Client: The target is superoxide dismutase [Cu-Zn] from Hyphomicrobiales, in a sequence that may be only one domain of it.

Target sequence: MVFPNPQRGPSLPFCLIASLCASAAHARQSPPQPTSTPNNARAVFMDRDGKTPGTATQIDTPNGVFISAELSKLPPSVHGFHIHQTGKCDPATGFEPAGGHYHPRGAKHGFAVEGGPHAGDMPNQSVKQGGTLKAEVFNTYVRFTVSDAPLFDQDSSAHVVHATADDYRSQSSGNAGERLACAVIQR

Starting binder, the first template: GSEDEDEFMKKFVKKLKKKLKERGLPFEIEVIKIKGRPGLVVQLKNQDDDEVRELFREALLEVSEEFR

Computed backbone of the complex, before any changes:
């Protein structure tokens, strides 16, 4: 015979008790918040037409810098994505003032080269037909300040998105082509 | 050194797998580590799901705080 039931049915009151597991309260305890901390930076991308196709954020950790980037309206392709030496983005010159890839340790370009990679070398980013680049990269070669590869020495650094893929070996830029977008990393 | 980086990556991958398994979310990462050299780069590959991106970030930052 079926049990004589307690408050049958989904016993909705008990479902409410399960909902009261305080899950909402715990959601805000742990994650670092990107507000007013010295460990956070941001970068606003500028394209060659002077438009702003996206942004990036950077979080300094004892183990490296976490970079989260999102851009739109990029050609569907595989793009080189690097940190460049100088925080200057000038679209009129194709972003030449940003300099080359950030390499304070004097390394060569590329993950496939003895003597590489540059501190600013990072993996290629794929862009699908929607034209959106979404990058989540942790780079242990750099820090914000306390390091032999600081992003914020005298003239900051820049993120650069290239027209084509980095081949990970051609000097000094992996044959990645034009600079499509550039963003100064700012604290 | 290199041994500390290996331990960092083990902890990170374990935590990331746990967070994403609990939600049934597929993911792929790429780790580039050159043998005999300090340092590495890790990225989330080809991912458009904002929840996966956030959990990747959470796992990484939590391990960084633990590993100091």
């Amino acid at each position: 015979m079926v049990f004589p039931n307690p408050q049958r049915g989904p016993s909705l009151p008990f479902c409410l008790i399960a909902s009261l597991c305080a899950s909402a309260a715990h959601a805000r305890q742990s994650p670092p918040q990107p507000t007013s901390t010295p460990n956070n930076a941001r970068a606003v991308f500028m394209d060659r037409d002077g438009k702003t196709p996206g942004t990036a954020t950077q979080i300094d950790t004892p183990n490296g810098v976490f970079i989260s980037a999102e851009l739109s309206k990029l050609p569907p392709s595989v793009h080189g994505f690097h940190i460049h030496q100088t925080g200057k983005c000038d679209p009129a010159t194709g972003f030449e003032p940003a300099g080359g890839h950030y390499h304070p340790r004097g390394a060569k370009h590329g993950f496939a080269v003895e003597g590489g990679p540059h501190a600013g070398d990072m993996p290629n980013q794929s862009v699908k037909q929607g034209g959106t680049l979404k990058a989540e990269v942790f780079n242990t070669y750099v820090r914000f300040t306390v390091s032999d590869a600081p992003l914020f020495d005298q003239d900051s650094s820049a993120h650069v998105v290239h027209a084509t893929a980095d081949d990970y070996r051609s000097q000094s830029s992996g044959n990645a082509g034009e600079r499509l977008a550039c963003a100064v990393i700012q604290r | 050194g290199s041994e500390d980086e290996d331990e960092f990556m083990k902890k990170f991958v374990k935590k990331l797998k746990k967070k994403l398994k609990e939600r049934g979310l597929p993911f792929e990462i790429e780790v580039i580590k050159i043998k005999g050299r300090p340092g590495l780069v890790v990225q989330l590959k080809n991912q458009d799901d904002d929840e996966v991106r956030e959990l990747f970030r959470e796992a990484l930052l939590e391990v960084s705080e633990e590993f100091r």

Structures and outcomes here are all computed, not measured: each effect comes from comparing how a structure prediction model scores the interface before and after a change. The first variant joins K18E, in the binder's helix 1, to E30K, in its strand 1. How does it fare?

Consultant: It is far less likely to bind, by the model, so the template stays as it was. K18 has no steady contact with the target, and E30 only grazes the target's P123. With both charges reversed, the binder is no longer placed with any confidence. So little contact at either position doesn't explain so large a fall, and the pair can't be separated.

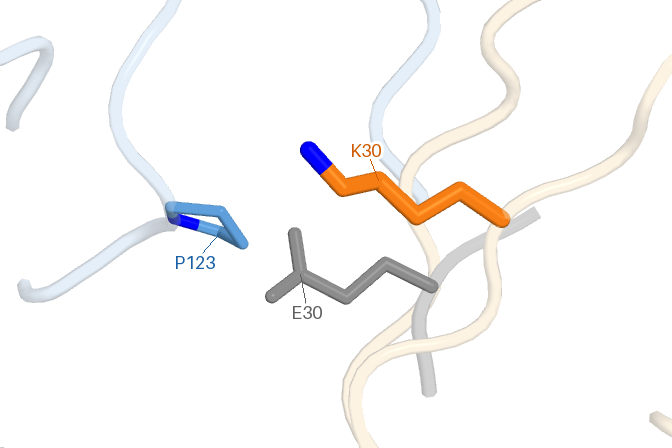
Variant K18E+E30K at E30K, with the old side chain in gray, the new one in orange and the target's P123 in blue. These views use one predicted model apiece and draw its polar contacts as dashes; the discussion ignores those that don't recur across predictions.

Client: Next is E7R+L40F+R57K. Position 7 is in helix 1, 40 in a loop and 57 in helix 2.

Consultant: This variant is predicted to be helpful, and all three replacements enter the template. L40 lies against the target's T140 and shares backbone hydrogen bonds with it. F40 keeps all of that and also reaches the target's F138, where a larger, aromatic side chain plausibly adds nonpolar contact. K57 still touches the target's F66 and now I59 too, while position 7 has no steady contact before or after. No variant isolates the gain, so F40 is only a candidate for it.

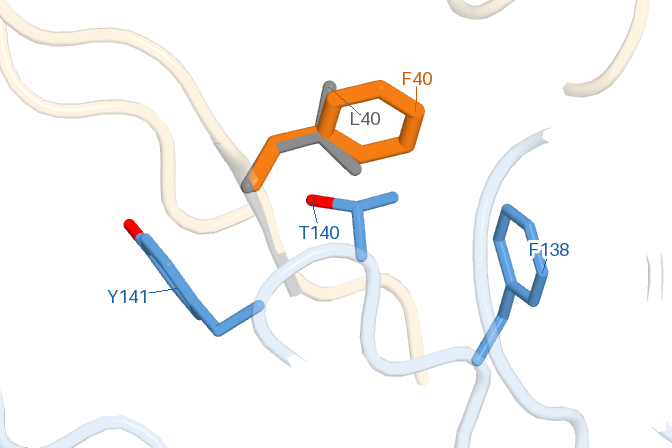
L40F beside the target's F138, T140 and Y141.

Client: With F40 in the template, what does I32D+F40I do? Position 32 is in strand 1.

Consultant: Computed binding goes down sharply, and neither replacement is kept. I32 sits on the target's F111 and P123, both nonpolar, and F40 covers F138 and T140. The model finds no trustworthy placement for the variant, so there are no new contacts to compare. A likely contributor is the charge that D32 would bring to a greasy patch, though F40I changes at the same time.

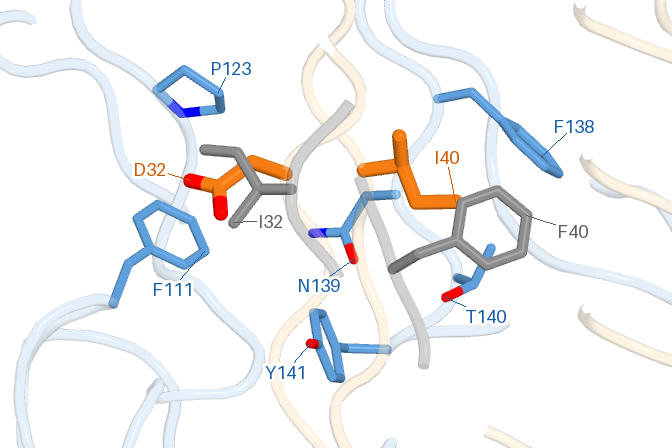
I32D and F40I, with the variant laid onto the earlier pose, near the target's F111, P123, F138, N139, T140 and Y141.

Client: And P38A+F40A+L61S, with two changes in the loop and one in helix 2?

Consultant: The variant ranks much lower, and the template is unchanged. A40 still makes its backbone hydrogen bonds with the target's T140, but the side-chain contact with F138 and T140 is gone. P38 and A38 both just brush Y141, and L61's slight touch on T61 disappears with serine. The binder also shifts, and G39 loses a backbone hydrogen bond to Y141. Lost nonpolar surface at position 40 may be much of the reason, but the three changes come together.

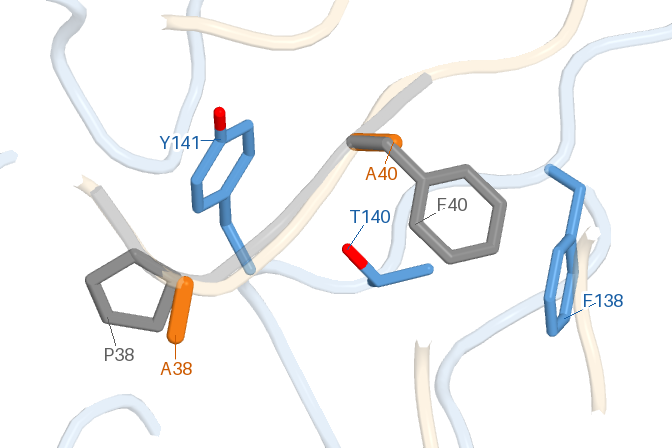
P38A and F40A near the target's F138, T140 and Y141.

Client: Consider E30R+Q43R+D50Q. Position 43 is in strand 2, and 50 is in helix 2.

Consultant: That is predicted to be very harmful, so the template keeps E30, Q43 and D50. Q43 rests on the target's P123 and V137 and hydrogen-bonds to Q125 and to the backbone of N124. D50 forms a salt bridge with K134, although it also sits near the like-charged E70. The variant has no dependable pose. Its net charge moves well toward positive, which may matter, but the contacts can't say which replacement does the damage.

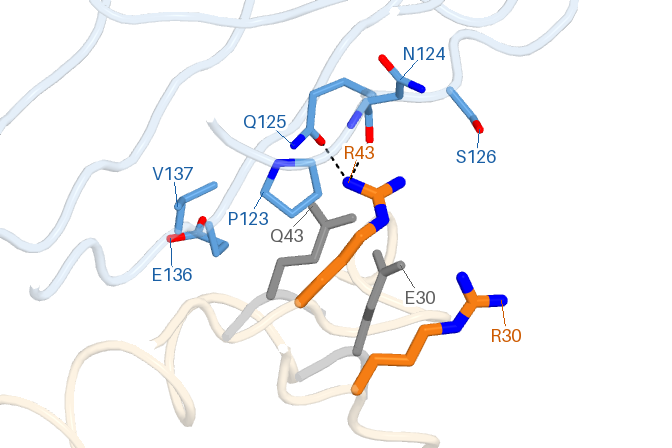
E30R and Q43R near the target's P123, N124, Q125, S126, E136 and V137.

Client: What about two neighbours in strand 2, V42L+Q43Y?

Consultant: By the model this is far less likely to bind, and it isn't adopted. V42 pairs with the target's F138 through backbone hydrogen bonds, while Q43 has the polar and nonpolar contacts just described. Both new side chains are bulkier, and the model loses confidence in where the binder sits. Poor tolerance of extra size along this strand is a reasonable guess, but not one that can be pinned on either residue.

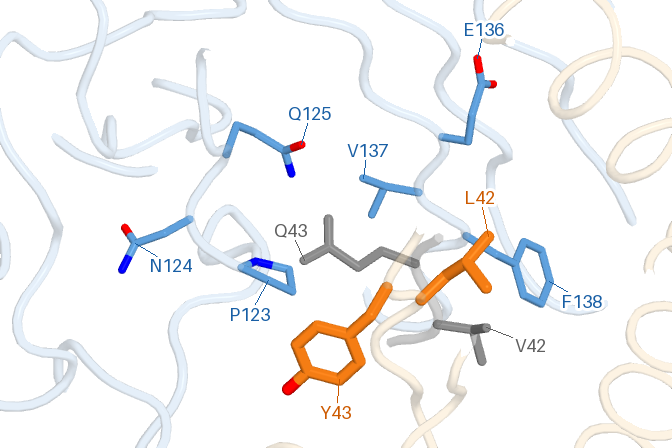
V42L and Q43Y, with the variant laid onto the earlier pose, near the target's P123, N124, Q125, E136, V137 and F138.

Client: Then Q43E+L60I, the second of these in helix 2?

Consultant: Predicted binding is about level, so the template stays. E43 keeps P123, V137 and the hydrogen bond to Q125, but gives up the one to N124's backbone. I60 still covers the target's F66 and F138, though it loses T61. Isoleucine is as nonpolar as leucine and similar in size, which fits the small effect. The pose shifts a little, with F40 leaving F138 and the binder's L61 gaining I59.

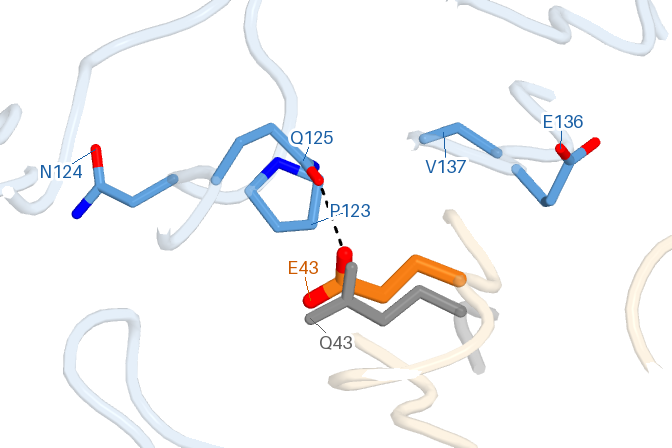
Q43E, with the old binder laid onto the new pose, near the target's P123, N124, Q125, E136 and V137.

Client: Now I32F+I34M, at the end of strand 1 and in the loop after it.

Consultant: The variant ranks higher, and both replacements join the template. F32 stays on the target's F111 and P123 and adds Y168, as a larger aromatic side chain plausibly could. M34 keeps F111 but gives up P117. Elsewhere, the binder's V42 now packs against F138 and N46 hydrogen-bonds to S126, while R53 loses its contacts with S68. The two replacements share the credit until something separates them.

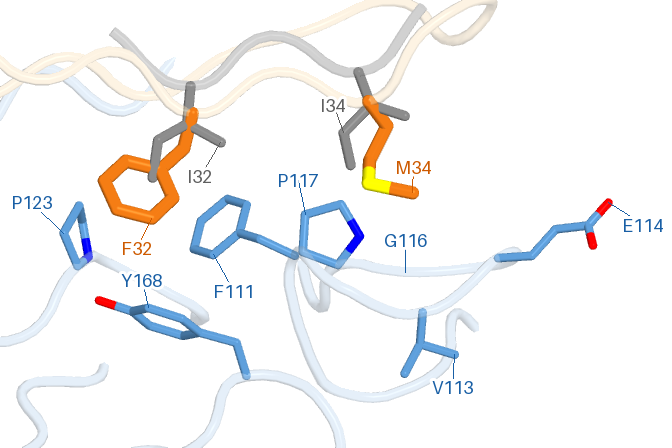
I32F and I34M near the target's F111, V113, E114, G116, P117, P123 and Y168.

Client: On that template, what becomes of M34T+Q43K?

Consultant: It is predicted to be harmless, but it brings no gain, so M34 and Q43 stay. T34 swaps nonpolar contact with the target's F111 for a hydrogen bond to that residue's backbone, and it also touches G116. K43 retains P123, V137 and the bond to N124's backbone, but loses Q125. Each position trades some contacts for others, which may be why the sum hardly moves.

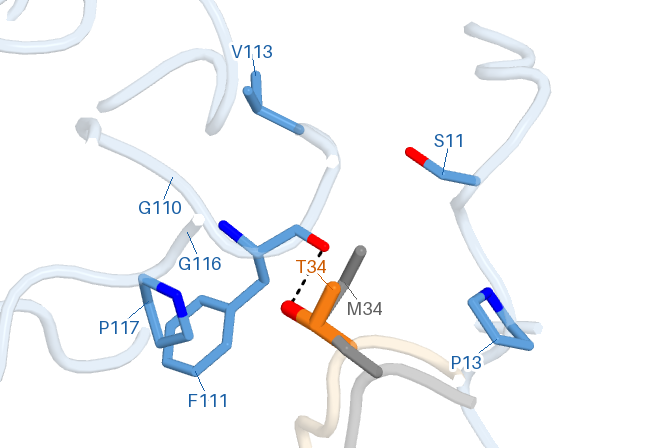
M34T, with the old binder laid onto the new pose, near the target's S11, P13, G110, F111, V113, G116 and P117.

Client: How about F32Y+K57A?

Consultant: Computed binding goes down, and the template is kept. Y32 touches the same three target residues as F32: F111, P123 and Y168. A57 still meets F66, with a much shorter side chain. The listed losses are elsewhere: as the pose shifts, V42 leaves F138, L44 leaves E136 and N46 loses its hydrogen bond to S126. An added hydroxyl in a nonpolar patch could be a cost, but K57A is there too.

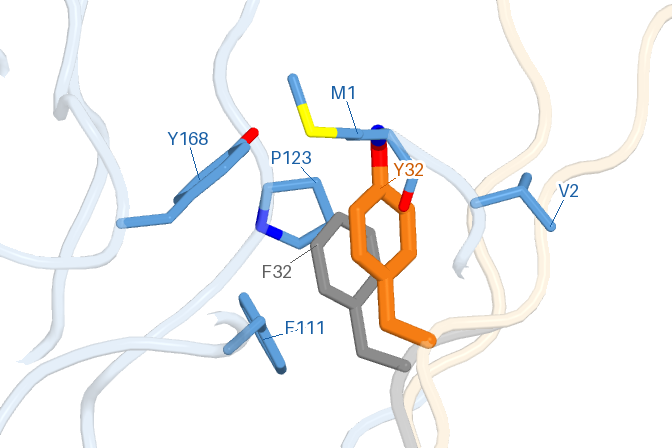
F32Y, with the old binder laid onto the new pose, near the target's M1, V2, F111, P123 and Y168.

Client: And F32M+D50N?

Consultant: The model sees no real difference, so neither replacement is carried forward. M32 holds F111, P123 and Y168, presumably because it is also large and nonpolar. N50 has no charge, so the salt bridge with the target's K134 is lost, but so is the repulsion from E70. Those two effects may roughly cancel.

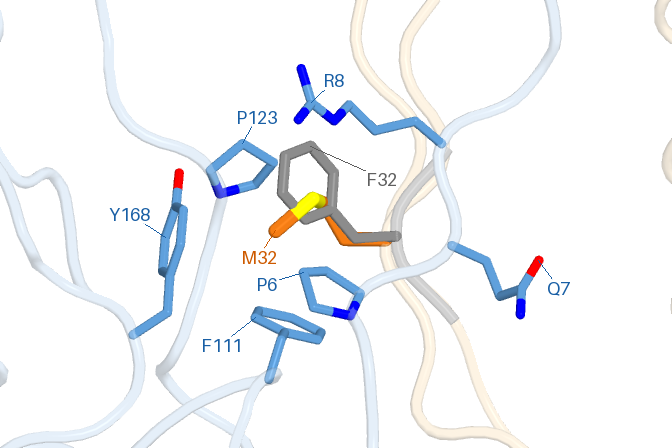
F32M, with the old binder laid onto the new pose, near the target's P6, Q7, R8, F111, P123 and Y168.

Client: F32Y comes back here with a different partner, F40K.

Consultant: This variant is predicted to be strongly harmful, and the template holds. Y32 again keeps all three of its target contacts. K40 keeps the backbone hydrogen bonds with T140, but its side chain no longer packs there. A charged side chain is probably a poor replacement for an aromatic one at this spot. M34 also leaves F111 and V42 leaves F138, so the damage spreads beyond the two edited positions.

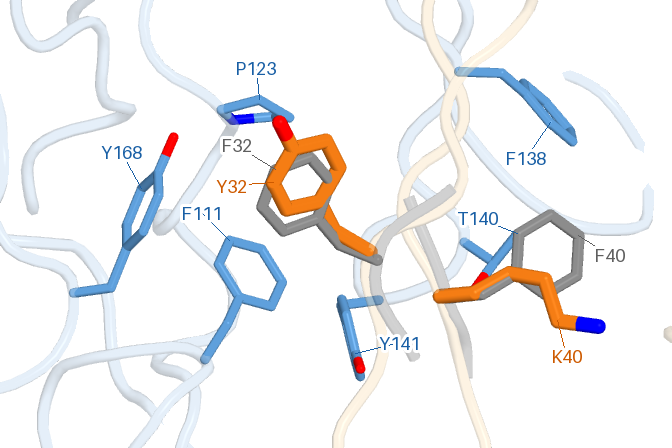
F32Y and F40K near the target's F111, P123, F138, T140, Y141 and Y168.

Client: What of L20A+F32I+F40Y, with position 20 in helix 1?

Consultant: It ranks level with the template, which doesn't change. L20 has no steady target contact, and neither does A20. I32 keeps F111 and P123 but loses Y168. Y40 stays aromatic, holds T140 and reaches F138. So isoleucine at 32 carries no visible penalty in this company, which leaves F32's own share of the earlier gain uncertain.

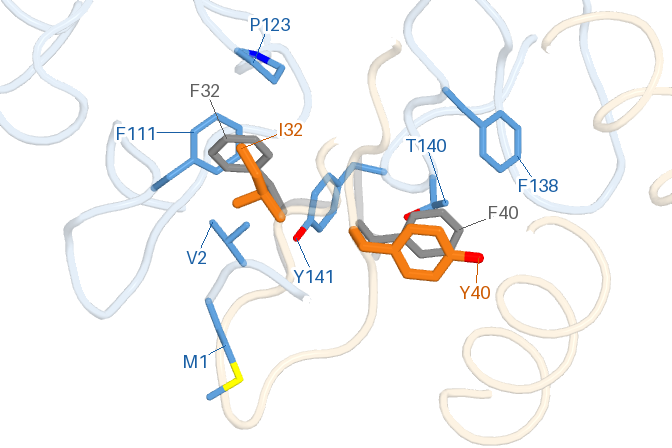
F32I and F40Y, with the old binder laid onto the new pose, near the target's M1, V2, F111, P123, F138, T140 and Y141.

Client: Next, Q47R+D50G+R53E, around the start of helix 2.

Consultant: Predicted binding is weaker, so all three are left out. R47 gains a good deal, including a salt bridge with the target's E136 and a hydrogen bond to Q125. G50 loses the salt bridge with K134. R53 had bridged both E70 and E136, and E53 instead places a negative charge beside E136. That reversal is the likeliest cost, given that the new contacts at 47 don't rescue the variant.

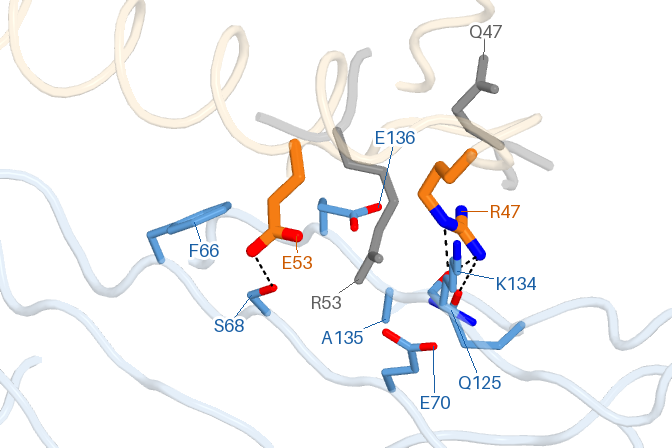
Q47R and R53E near the target's F66, S68, E70, Q125, K134, A135 and E136.

Client: Is the milder R53K any different, combined with K57M+F67Y?

Consultant: The variant still ranks lower, and R53, K57 and F67 remain. K53 keeps the positive charge but not the salt bridges with E70 and E136, and it now hydrogen-bonds to the target's T57. M57 adds I59 to F66. Y67 loses F67's backbone hydrogen bond to N63. The lost salt bridges may explain part of the drop, though three positions change at once.

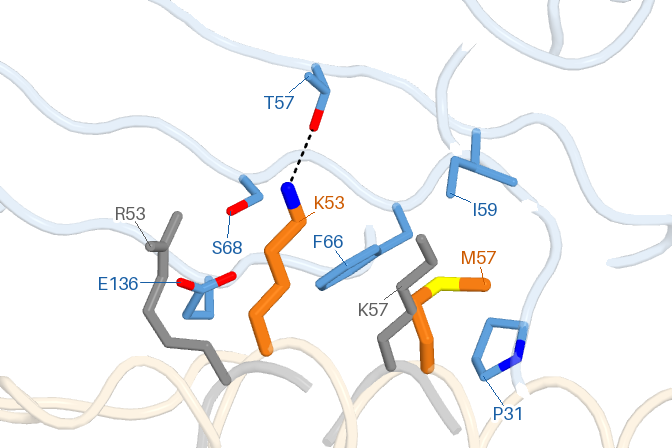
R53K and K57M, with the old binder laid onto the new pose, near the target's P31, T57, I59, F66, S68 and E136.

Client: And N46S+D48F+L60K, the first two in the loop before helix 2?

Consultant: The model makes this much less likely to bind, so the template stands. S46 still hydrogen-bonds to S126, now through its backbone. F48 packs on K134, A135 and E136 but can't keep D48's salt bridge with K128. K60 touches T61, F66 and F138, so contact survives, but it probably sets a charge among nonpolar neighbours. Either of the last two could weigh heavily.

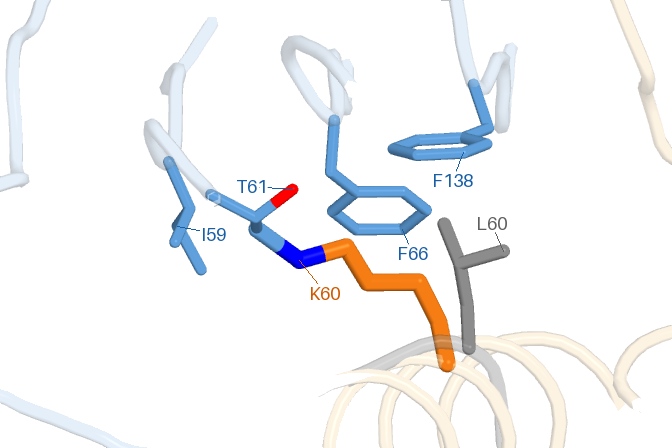
L60K, with the old binder laid onto the new pose, near the target's I59, T61, F66 and F138.

Client: Which design does that leave as the best?

Consultant: The one with E7R+L40F+R57K and then I32F+I34M, which is predicted to bind better than the starting binder.

Final sequence: GSEDEDRFMKKFVKKLKKKLKERGLPFEIEVFKMKGRPGFVVQLKNQDDDEVRELFKEALLEVSEEFR

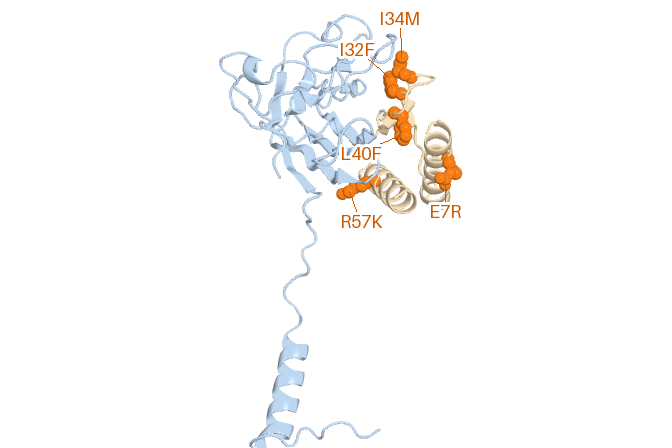
The whole final complex, with the target in pale blue, the binder in pale orange and the side chains that differ from the start as orange spheres.

Client: So what does this target want from a binder?

Consultant: The predictions favor nonpolar side chains at 32 and 40. Position 32 faces F111 and P123 and accepts phenylalanine, methionine or isoleucine, while aspartate and tyrosine appear only in variants that rank lower. Position 40, against T140 and at times F138, seems to want an aromatic, since its alanine, isoleucine and lysine variants all fall far. Position 60, over F66 and F138, takes leucine or isoleucine, and lysine there is a risk.

Charge matters most clearly at 53, where arginine faces E70 and E136, and both lysine and glutamate come with a loss. D48, opposite K128, looks worth keeping, on the evidence of one mixed variant. D50's bridge to K134 seems less essential, as asparagine is tolerated alongside F32M. In strand 2, position 43 accepts glutamine, glutamate or lysine, but its arginine and tyrosine variants lose their pose. Because every variant combines replacements, these remain leanings, not rules.